Engineer: The target is a cytochrome P460 domain-containing protein from a Planctomycetota bacterium: MSEAVKVEMEIPDIEKMAHELWNKMQSENYHVNWKMWPGKEACYEGKEPHGAFLTTYVNTAAHEVIMQKKEKMPPGAIIIKENYMPDKNIASITVMHKIEGFAPDAFDWFWVKFAPNGKVMTEEKDGKTITLAGKVAGCIECHGKQTSNDYIFTSPLKLEHMY

The starting nanobody, numbered sequentially along its chain, is: EVQLQASGGGLVQPGGSLRLSCAASGISIRTLAMSWYRQAPGKQREVVATIRSNDYIFYQDSVEGRFTISRDMAKNTVYLQMNSLKPEDTAVYFCNAARRGPRLRQYWGQGTQVTVSS

The two are predicted to dock like this:
């Protein structure tokens, strides 16, 4: 602790975090500079609830885990999934961002679903508008079926069979 | 040989307009992601706008609604129409072309200066 430290209440500003993530993705021009998920081509066929076609981009931290089969994504890993309509127009952009301490009970994943213009999307559930950013229950419920693979469906992060 | 030639910069007053052009030779822009970047003195180069081969368009927040990226396939040229220019838009603007594949290939044009001042 330094001599003059301001102590603030730490309630995460989810909207600010999502906007910062979007700006980071765009400023790095992820479509040009980031690698795609190894073994997945651009516009590969998707499955519900994602788009008819998908392209998945990963930053360096995530890419190293996938290539080296390190089993878990480290803090700072970012996985961007572009979700396409059948006509291949972008319908949404879904992002997983590993943030240390953000959600210890859900493997510290920050989830967000962006519209193509970068606005955070919402959904209606039980008469309530739910912002699709942060600790998103719907994302966690489905992806929680992959606890042995760090909440990831796209491909195994570990060697499953050697024999 | 792939070349990108950016042009159309200049000095304008605040509120003015400029249109930047980036003519490509040696490669068709049809299959490329085309971007405009800018770099102000002492700052890092930043993406301003991108148009992808699938027609998805991105704009940086600070220029959305004022700038328009477009392309003309017959002229193999990408444009940046810049309206309502502000002093903070002053920078050298660079055209970039990229193609995804087994090996990512990027090409850069030389910059064109845009100066917005009273």
């Amino acid at each position: 602790m330094s001599e003059a430290v301001k102590v603030e209440m730490e309630i995460p500003d989810i909207e600010k975090m999502a906007h910062e993530l979007w700006n980071k993705m765009q400023s790095e021009n992820y479509h040009v500079n980031w690698k795609m998920w190894p073994g997945k081509e651009a516009c590969y066929e998707g499955k519900e609830p994602h788009g008819a076609f998908l392209t998945t981009y990963v930053n360096t931290a995530a890419h190293e885990v996938i290539m080296q089969k390190k089993e878990k994504m480290p803090p700072g890993a970012i996985i961007i999934k572009e979700n396409y309509m059948p006509d291949k127009n972008i319908a949404s952009i879904t992002v997983m961002h590993k943030i240390e301490g953000f959600a210890p009970d859900a493997f510290d994943w920050f989830w967000v679903k962006f519209a193509p213009n970068g606005k955070v999307m919402t959904e209606e559930k039980d008469g309530k508008t739910i912002t699709l950013a942060g600790k998103v229950a719907g994302c966690i419920e489905c992806h929680g079926k992959q606890t042995s693979n760090d909440y990831i469906f796209t491909s195994p992060l570990k060697l499953e069979h050697m024999y | 040989e792939v070349q990108l030639q950016a042009s159309g910069g200049g000095l304008v007053q605040p509120g003015g307009s400029l249109r930047l052009s980036c003519a490509a030779s040696g490669i068709s822009i049809r299959t490329l992601a085309m971007s405009w970047y800018r770099q102000a003195p002492g700052k890092q180069r930043e993406v301003v706008a991108t148009i992808r081969s699938n027609d998805y368009i991105f704009y940086q927040d600070s220029v959305e609604g004022r700038f328009t990226i477009s392309r003309d396939m017959a002229k193999n040229t990408v444009y940046l129409q810049m309206n309502s220019l502000k002093p903070e838009d002053t920078a050298v603007y660079f055209c970039n072309a990229a193609r995804r594949g087994p090996r990512l290939r990027q090409y850069w044009g030389q910059g064109t200066q845009v100066t917005v001042s009273s």

Analyst: All structures and binding outcomes here come from a prediction model, not from measurement.

Engineer: The first candidate changes the binder's F to L at position 58 and R to N at 100. How does it fare?

Analyst: It ranks about level with the start, which remains the running best. In CDR2, leucine rests against target Q26 as phenylalanine did. In CDR3, asparagine keeps arginine's hydrogen bonds to the backbone of target H31, V32 and W34, and the packing it adds brings no net gain.

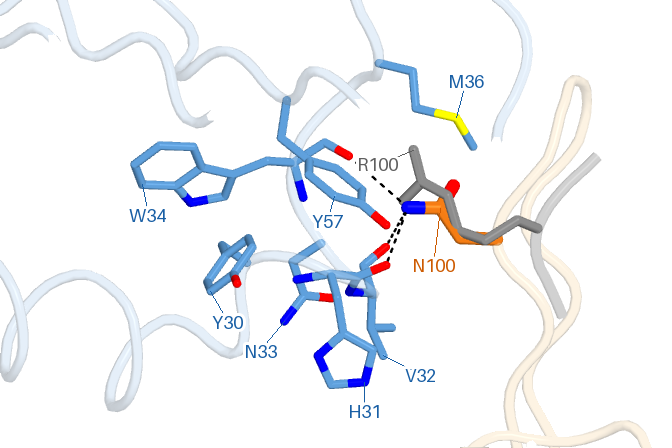
R to N at position 100 near target H31, V32 and W34, with the old side chain gray, the new one orange and target residues blue. The close-ups each come from a single predicted structure, whose polar contacts are dashed; the text counts only contacts that most of the models share.

Engineer: What about Q to I at position 106?

Analyst: That is predicted to bind worse. This CDR3 glutamine touches target V32 and hydrogen-bonds to N33. Isoleucine's side chain cannot make that bond, which may be why no reliable pose emerges.

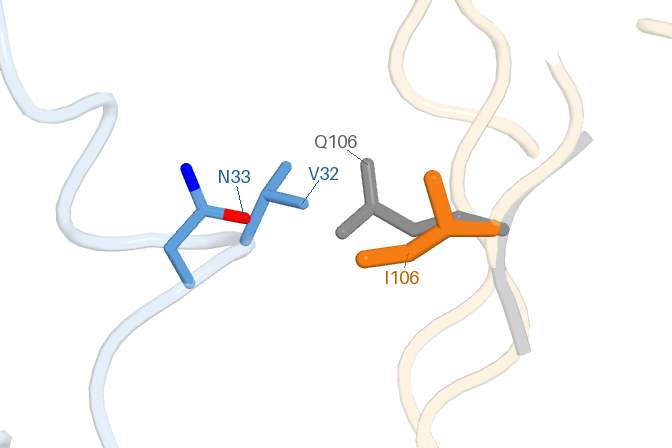
Q to I at position 106, beside target V32 and N33.

Engineer: And A to S at position 33, with F to W at 58?

Analyst: The pair outperforms the start in silico and becomes the running best. In CDR1, alanine only grazed target H31 and V32, whereas serine, with its hydroxyl, hydrogen-bonds to H31 and packs against it. Tryptophan keeps the contact with target Q26, and binder D61 gains a bond to target N23. Neither mutation can be credited alone.

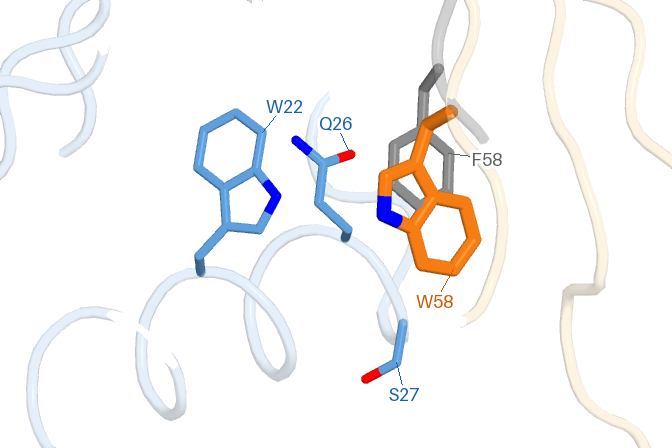
F to W at position 58, near target W22, Q26 and S27.

Engineer: What does R to N at position 105 do?

Analyst: The ranking is essentially unchanged, so the running best stands. Neither side chain at this CDR3 position makes lasting contact with the target.

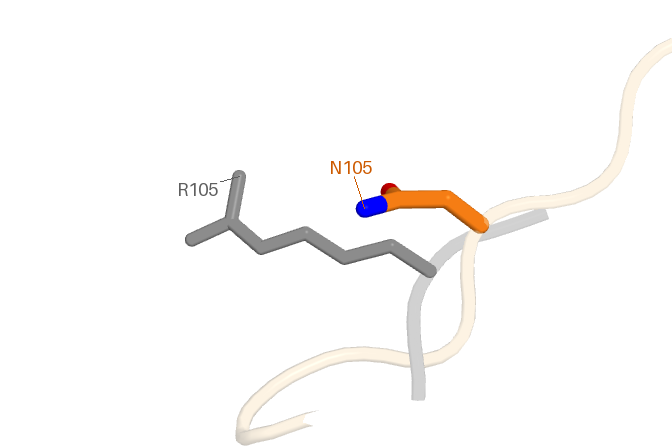
R to N at position 105, with no target residue close enough to show.

Engineer: How about R to P at position 100?

Analyst: The calculation favors it, and it is carried forward. Arginine's bonds to the target backbone and its packing against target Y57 disappear, and proline makes no steady contact, so the contacts don't explain the gain. Its ring may restrain CDR3 in a useful shape.

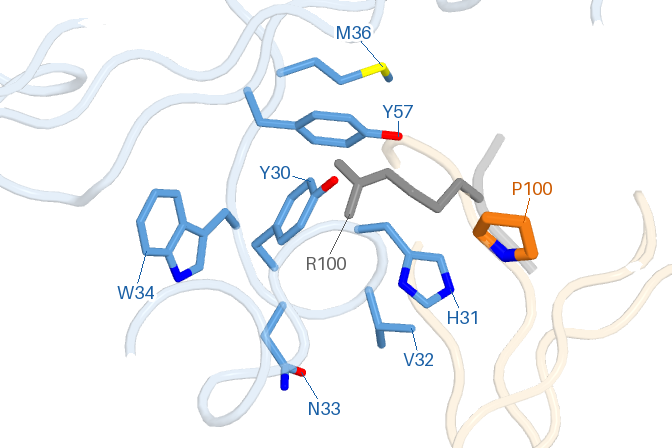
R to P at position 100, near target H31, V32, W34 and Y57.

Engineer: With that proline in place, what about R to N at position 105 again?

Analyst: Now it ranks far worse. Position 105 still has no stable contact, though binder R52 loses a hydrogen bond to target Y30. The cause is unclear, but a mutation's effect evidently can depend on the surrounding loop.

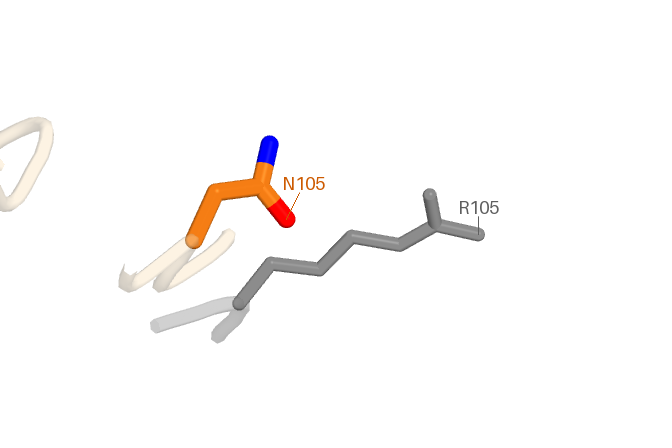
R to N at position 105, with no target residue in range.

Engineer: And P to G at position 102?

Analyst: It is superior by the score and becomes the running best. Proline lay against target M36, whereas glycine forms backbone-to-backbone hydrogen bonds with target V32 and W34. Binder G101 now pairs similarly with target H31, and binder P100 reaches M36, although binder L104 and Q106 leave V32. Glycine's flexibility and free backbone NH probably let the two chains meet closely.

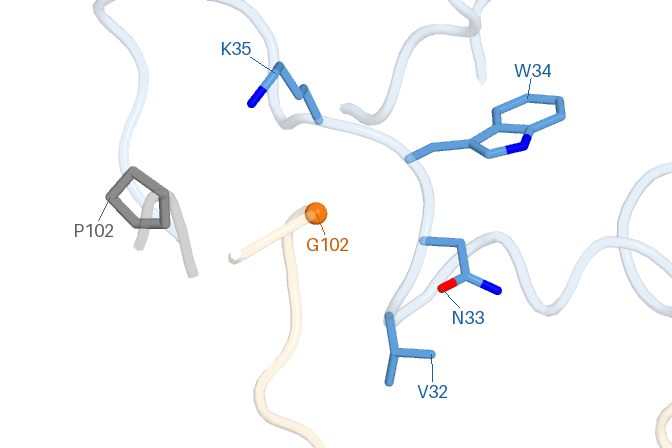
P to G at position 102 near target V32 and W34, with the old binder overlaid on the new pose.

Engineer: What happens with R to N at position 52 and P to L at 100?

Analyst: That candidate is strongly disfavored by the calculation. In CDR2, arginine hydrogen-bonds to target Y30 and H31, packs against H31 and forms a salt bridge with E82. With both mutations the binder docks differently: asparagine bonds to target Q26, and leucine meets target P116 instead of H31 and M36.

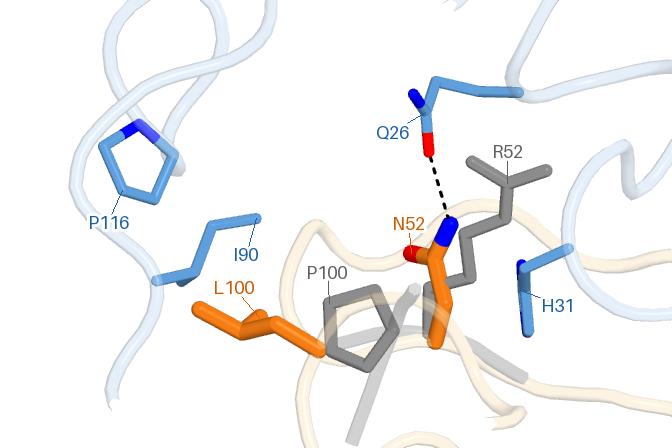
R to N at position 52 and P to L at 100 near target Q26, H31 and P116, with the old binder overlaid on the new pose.

Engineer: What about only R to L at position 52?

Analyst: Predicted binding is much worse, with no dependable pose. Leucine offers neither a charge for target E82 nor side-chain donors for Y30 and H31, a likely reason.

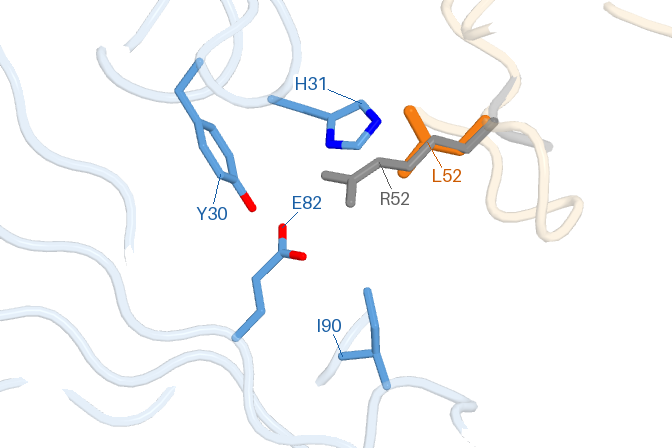
R to L at position 52, overlaid on the earlier pose near target Y30, H31 and E82.

Engineer: And G to Y at position 102?

Analyst: It underperforms badly in silico. The backbone bonds to target V32 and W34 vanish, and tyrosine only brushes V32. Binder R52 also loses its bond to target H31. A bulky ring probably prevents the close approach glycine allows.

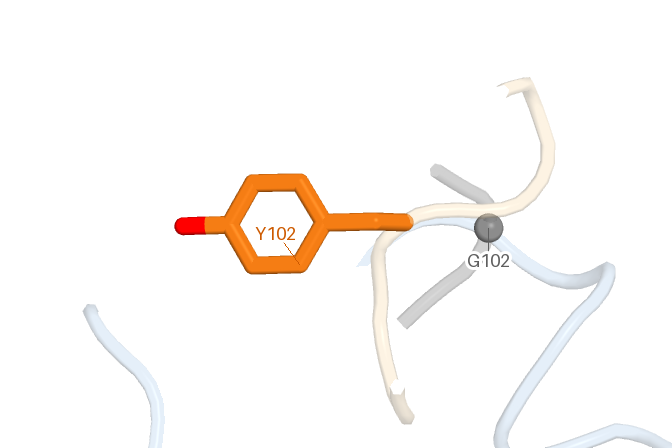
G to Y at position 102, with the old binder overlaid on the new pose and no target residue nearby.

Engineer: How about S to G at position 33, with G to R at 102?

Analyst: This is far inferior by the score. The pose shifts, and neither new residue holds onto the target. Serine's bond to target H31 and the backbone pairing at binder position 102 are both lost, so the blame cannot be apportioned.

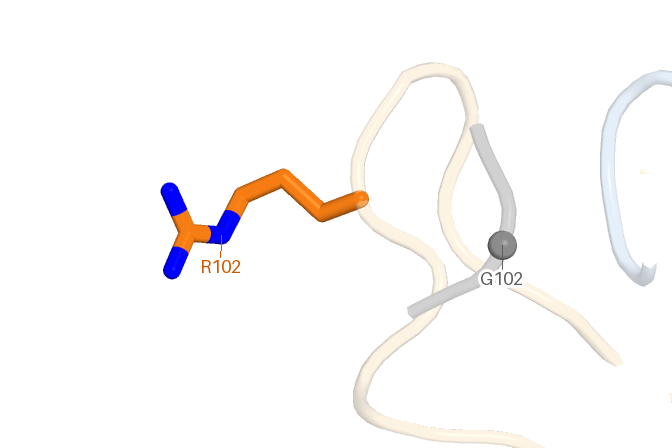
G to R at position 102, with the old binder overlaid on the new pose and no target residue in range.

Engineer: What does S to K at position 35 give?

Analyst: It ranks much worse, and its placement is uncertain. This CDR1 serine hydrogen-bonds to target N29, and the long, charged lysine may not fit the same space.

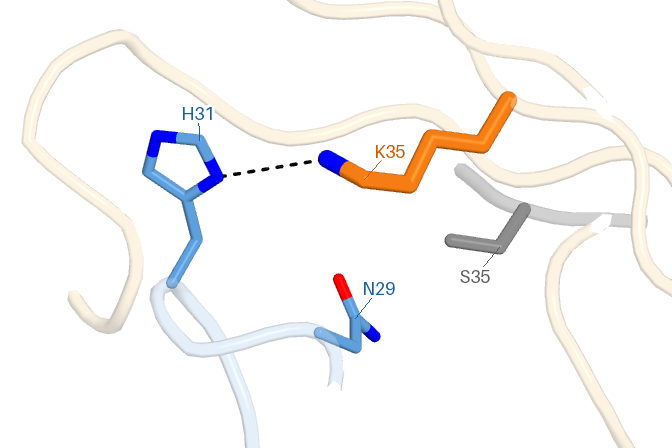
S to K at position 35, beside target N29 and H31.

Engineer: And P to L at position 100 by itself?

Analyst: The calculation heavily disfavors it. Leucine keeps the contact with target H31 but not M36, while binder G102 loses its bond to target W34 and binder R52 its bond to H31. That fits the idea that proline shapes the loop.

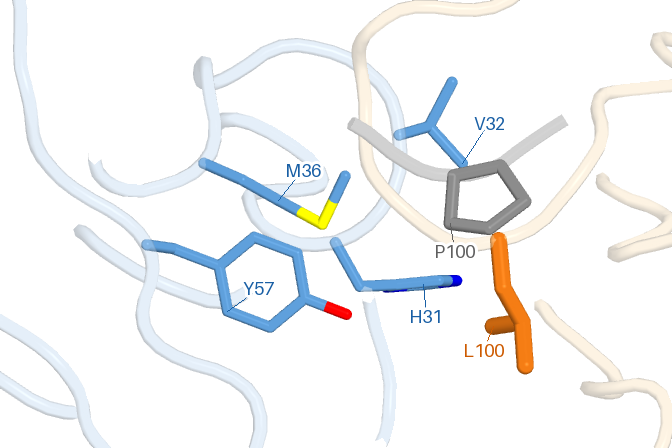
P to L at position 100, near target H31, V32 and M36.

Engineer: What about R to K at position 52?

Analyst: Lysine is predicted to bind far worse, and no trustworthy pose appears. Positive charge alone seems insufficient. Arginine's flat, branched tip can probably engage target Y30, H31 and E82 together in a way a single amine cannot.

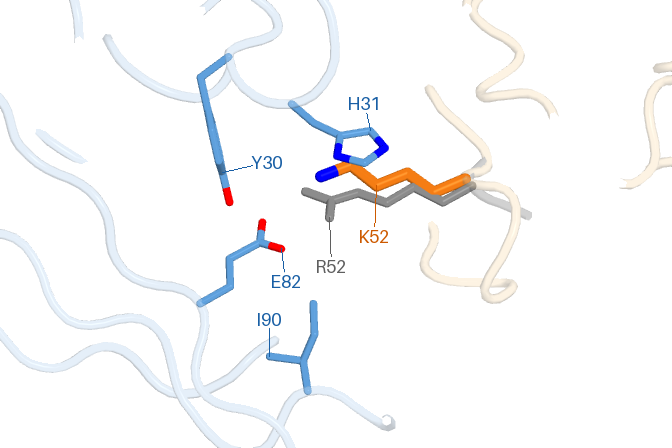
R to K at position 52, overlaid on the earlier pose near target Y30, H31 and E82.

Engineer: And P to H at position 100?

Analyst: It also ranks far worse. Like leucine, histidine touches target H31 but not M36. Binder G102 loses its bond to target V32, and binder R52 its bond to H31. New contacts from binder W58 apparently don't compensate.

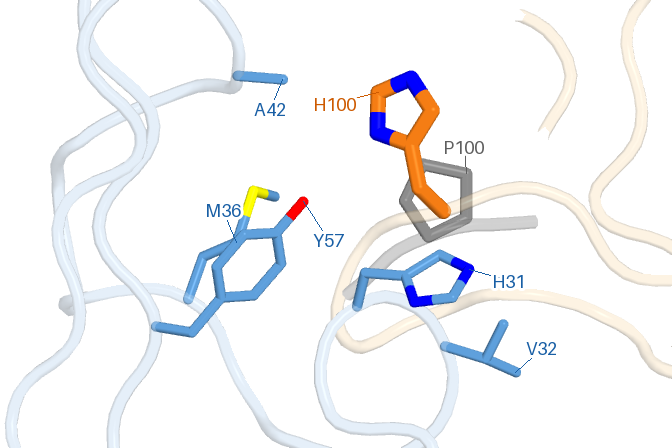
P to H at position 100, near target H31, V32 and M36.

Engineer: How about N to K at position 54, with L to G at 104?

Analyst: Together they rank better, giving a new running best. In CDR2, asparagine only skimmed target K88, and lysine has no steady contact. Neither residue at 104, in CDR3, has one either. Elsewhere, binder D55 gains a backbone bond to target N117, and binder Y56 trades its bond to the backbone of target P116 for one to Q26. Binder S35 and V47 lose their contacts. The benefit looks indirect and cannot be assigned to either mutation.

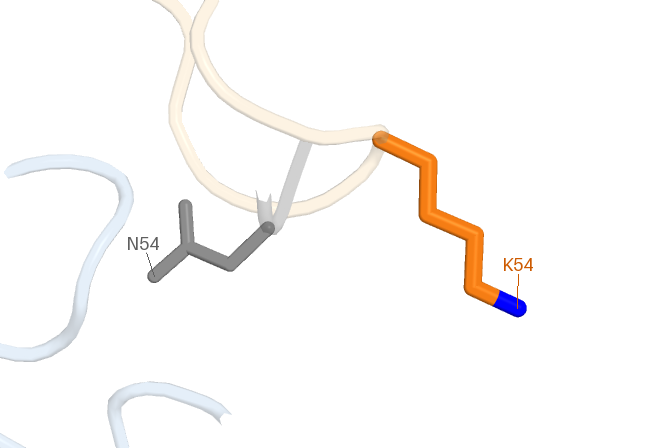
N to K at position 54, with the old binder overlaid on the new pose and no target residue nearby.

Engineer: Which design is best overall?

Analyst: That last candidate, which ranks far better than the start and has a confidently predicted interface. It carries S33, K54, W58, P100, G102 and G104: EVQLQASGGGLVQPGGSLRLSCAASGISIRTLSMSWYRQAPGKQREVVATIRSKDYIWYQDSVEGRFTISRDMAKNTVYLQMNSLKPEDTAVYFCNAARPGGRGRQYWGQGTQVTVSS

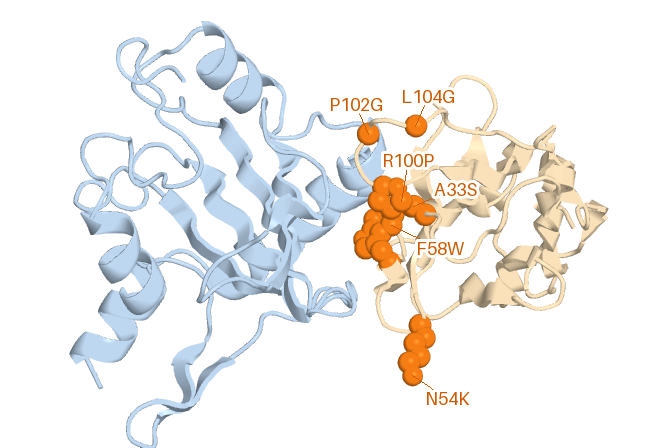
The final complex, with the target pale blue, the binder pale orange and side chains that differ from the start as orange spheres.

Engineer: So what does this target want from a binder?

Analyst: The predictions favor a binder centered on target H31. Arginine at binder position 52 bonds to it and bridges to target E82, and serine at 33 adds another bond to H31. In CDR3, proline at 100 and glycines at 101 and 102 bring backbone against backbone, while glutamine at 106 bonds to target N33.

Binder aromatics cover the neighboring surface: Y56 nestles among target W22, I90, I93 and P116, and W58 lies against target Q26 and S27. In the binder's framework, polar Y37 bonds to target N29, and D61 to target H19 and N23.

The calculations argue against replacing R52, even with lysine, and against bulk at 102, lysine at 35 and isoleucine at 106. In the remodelled loop, they also disfavor leucine or histidine at 100 and asparagine at 105.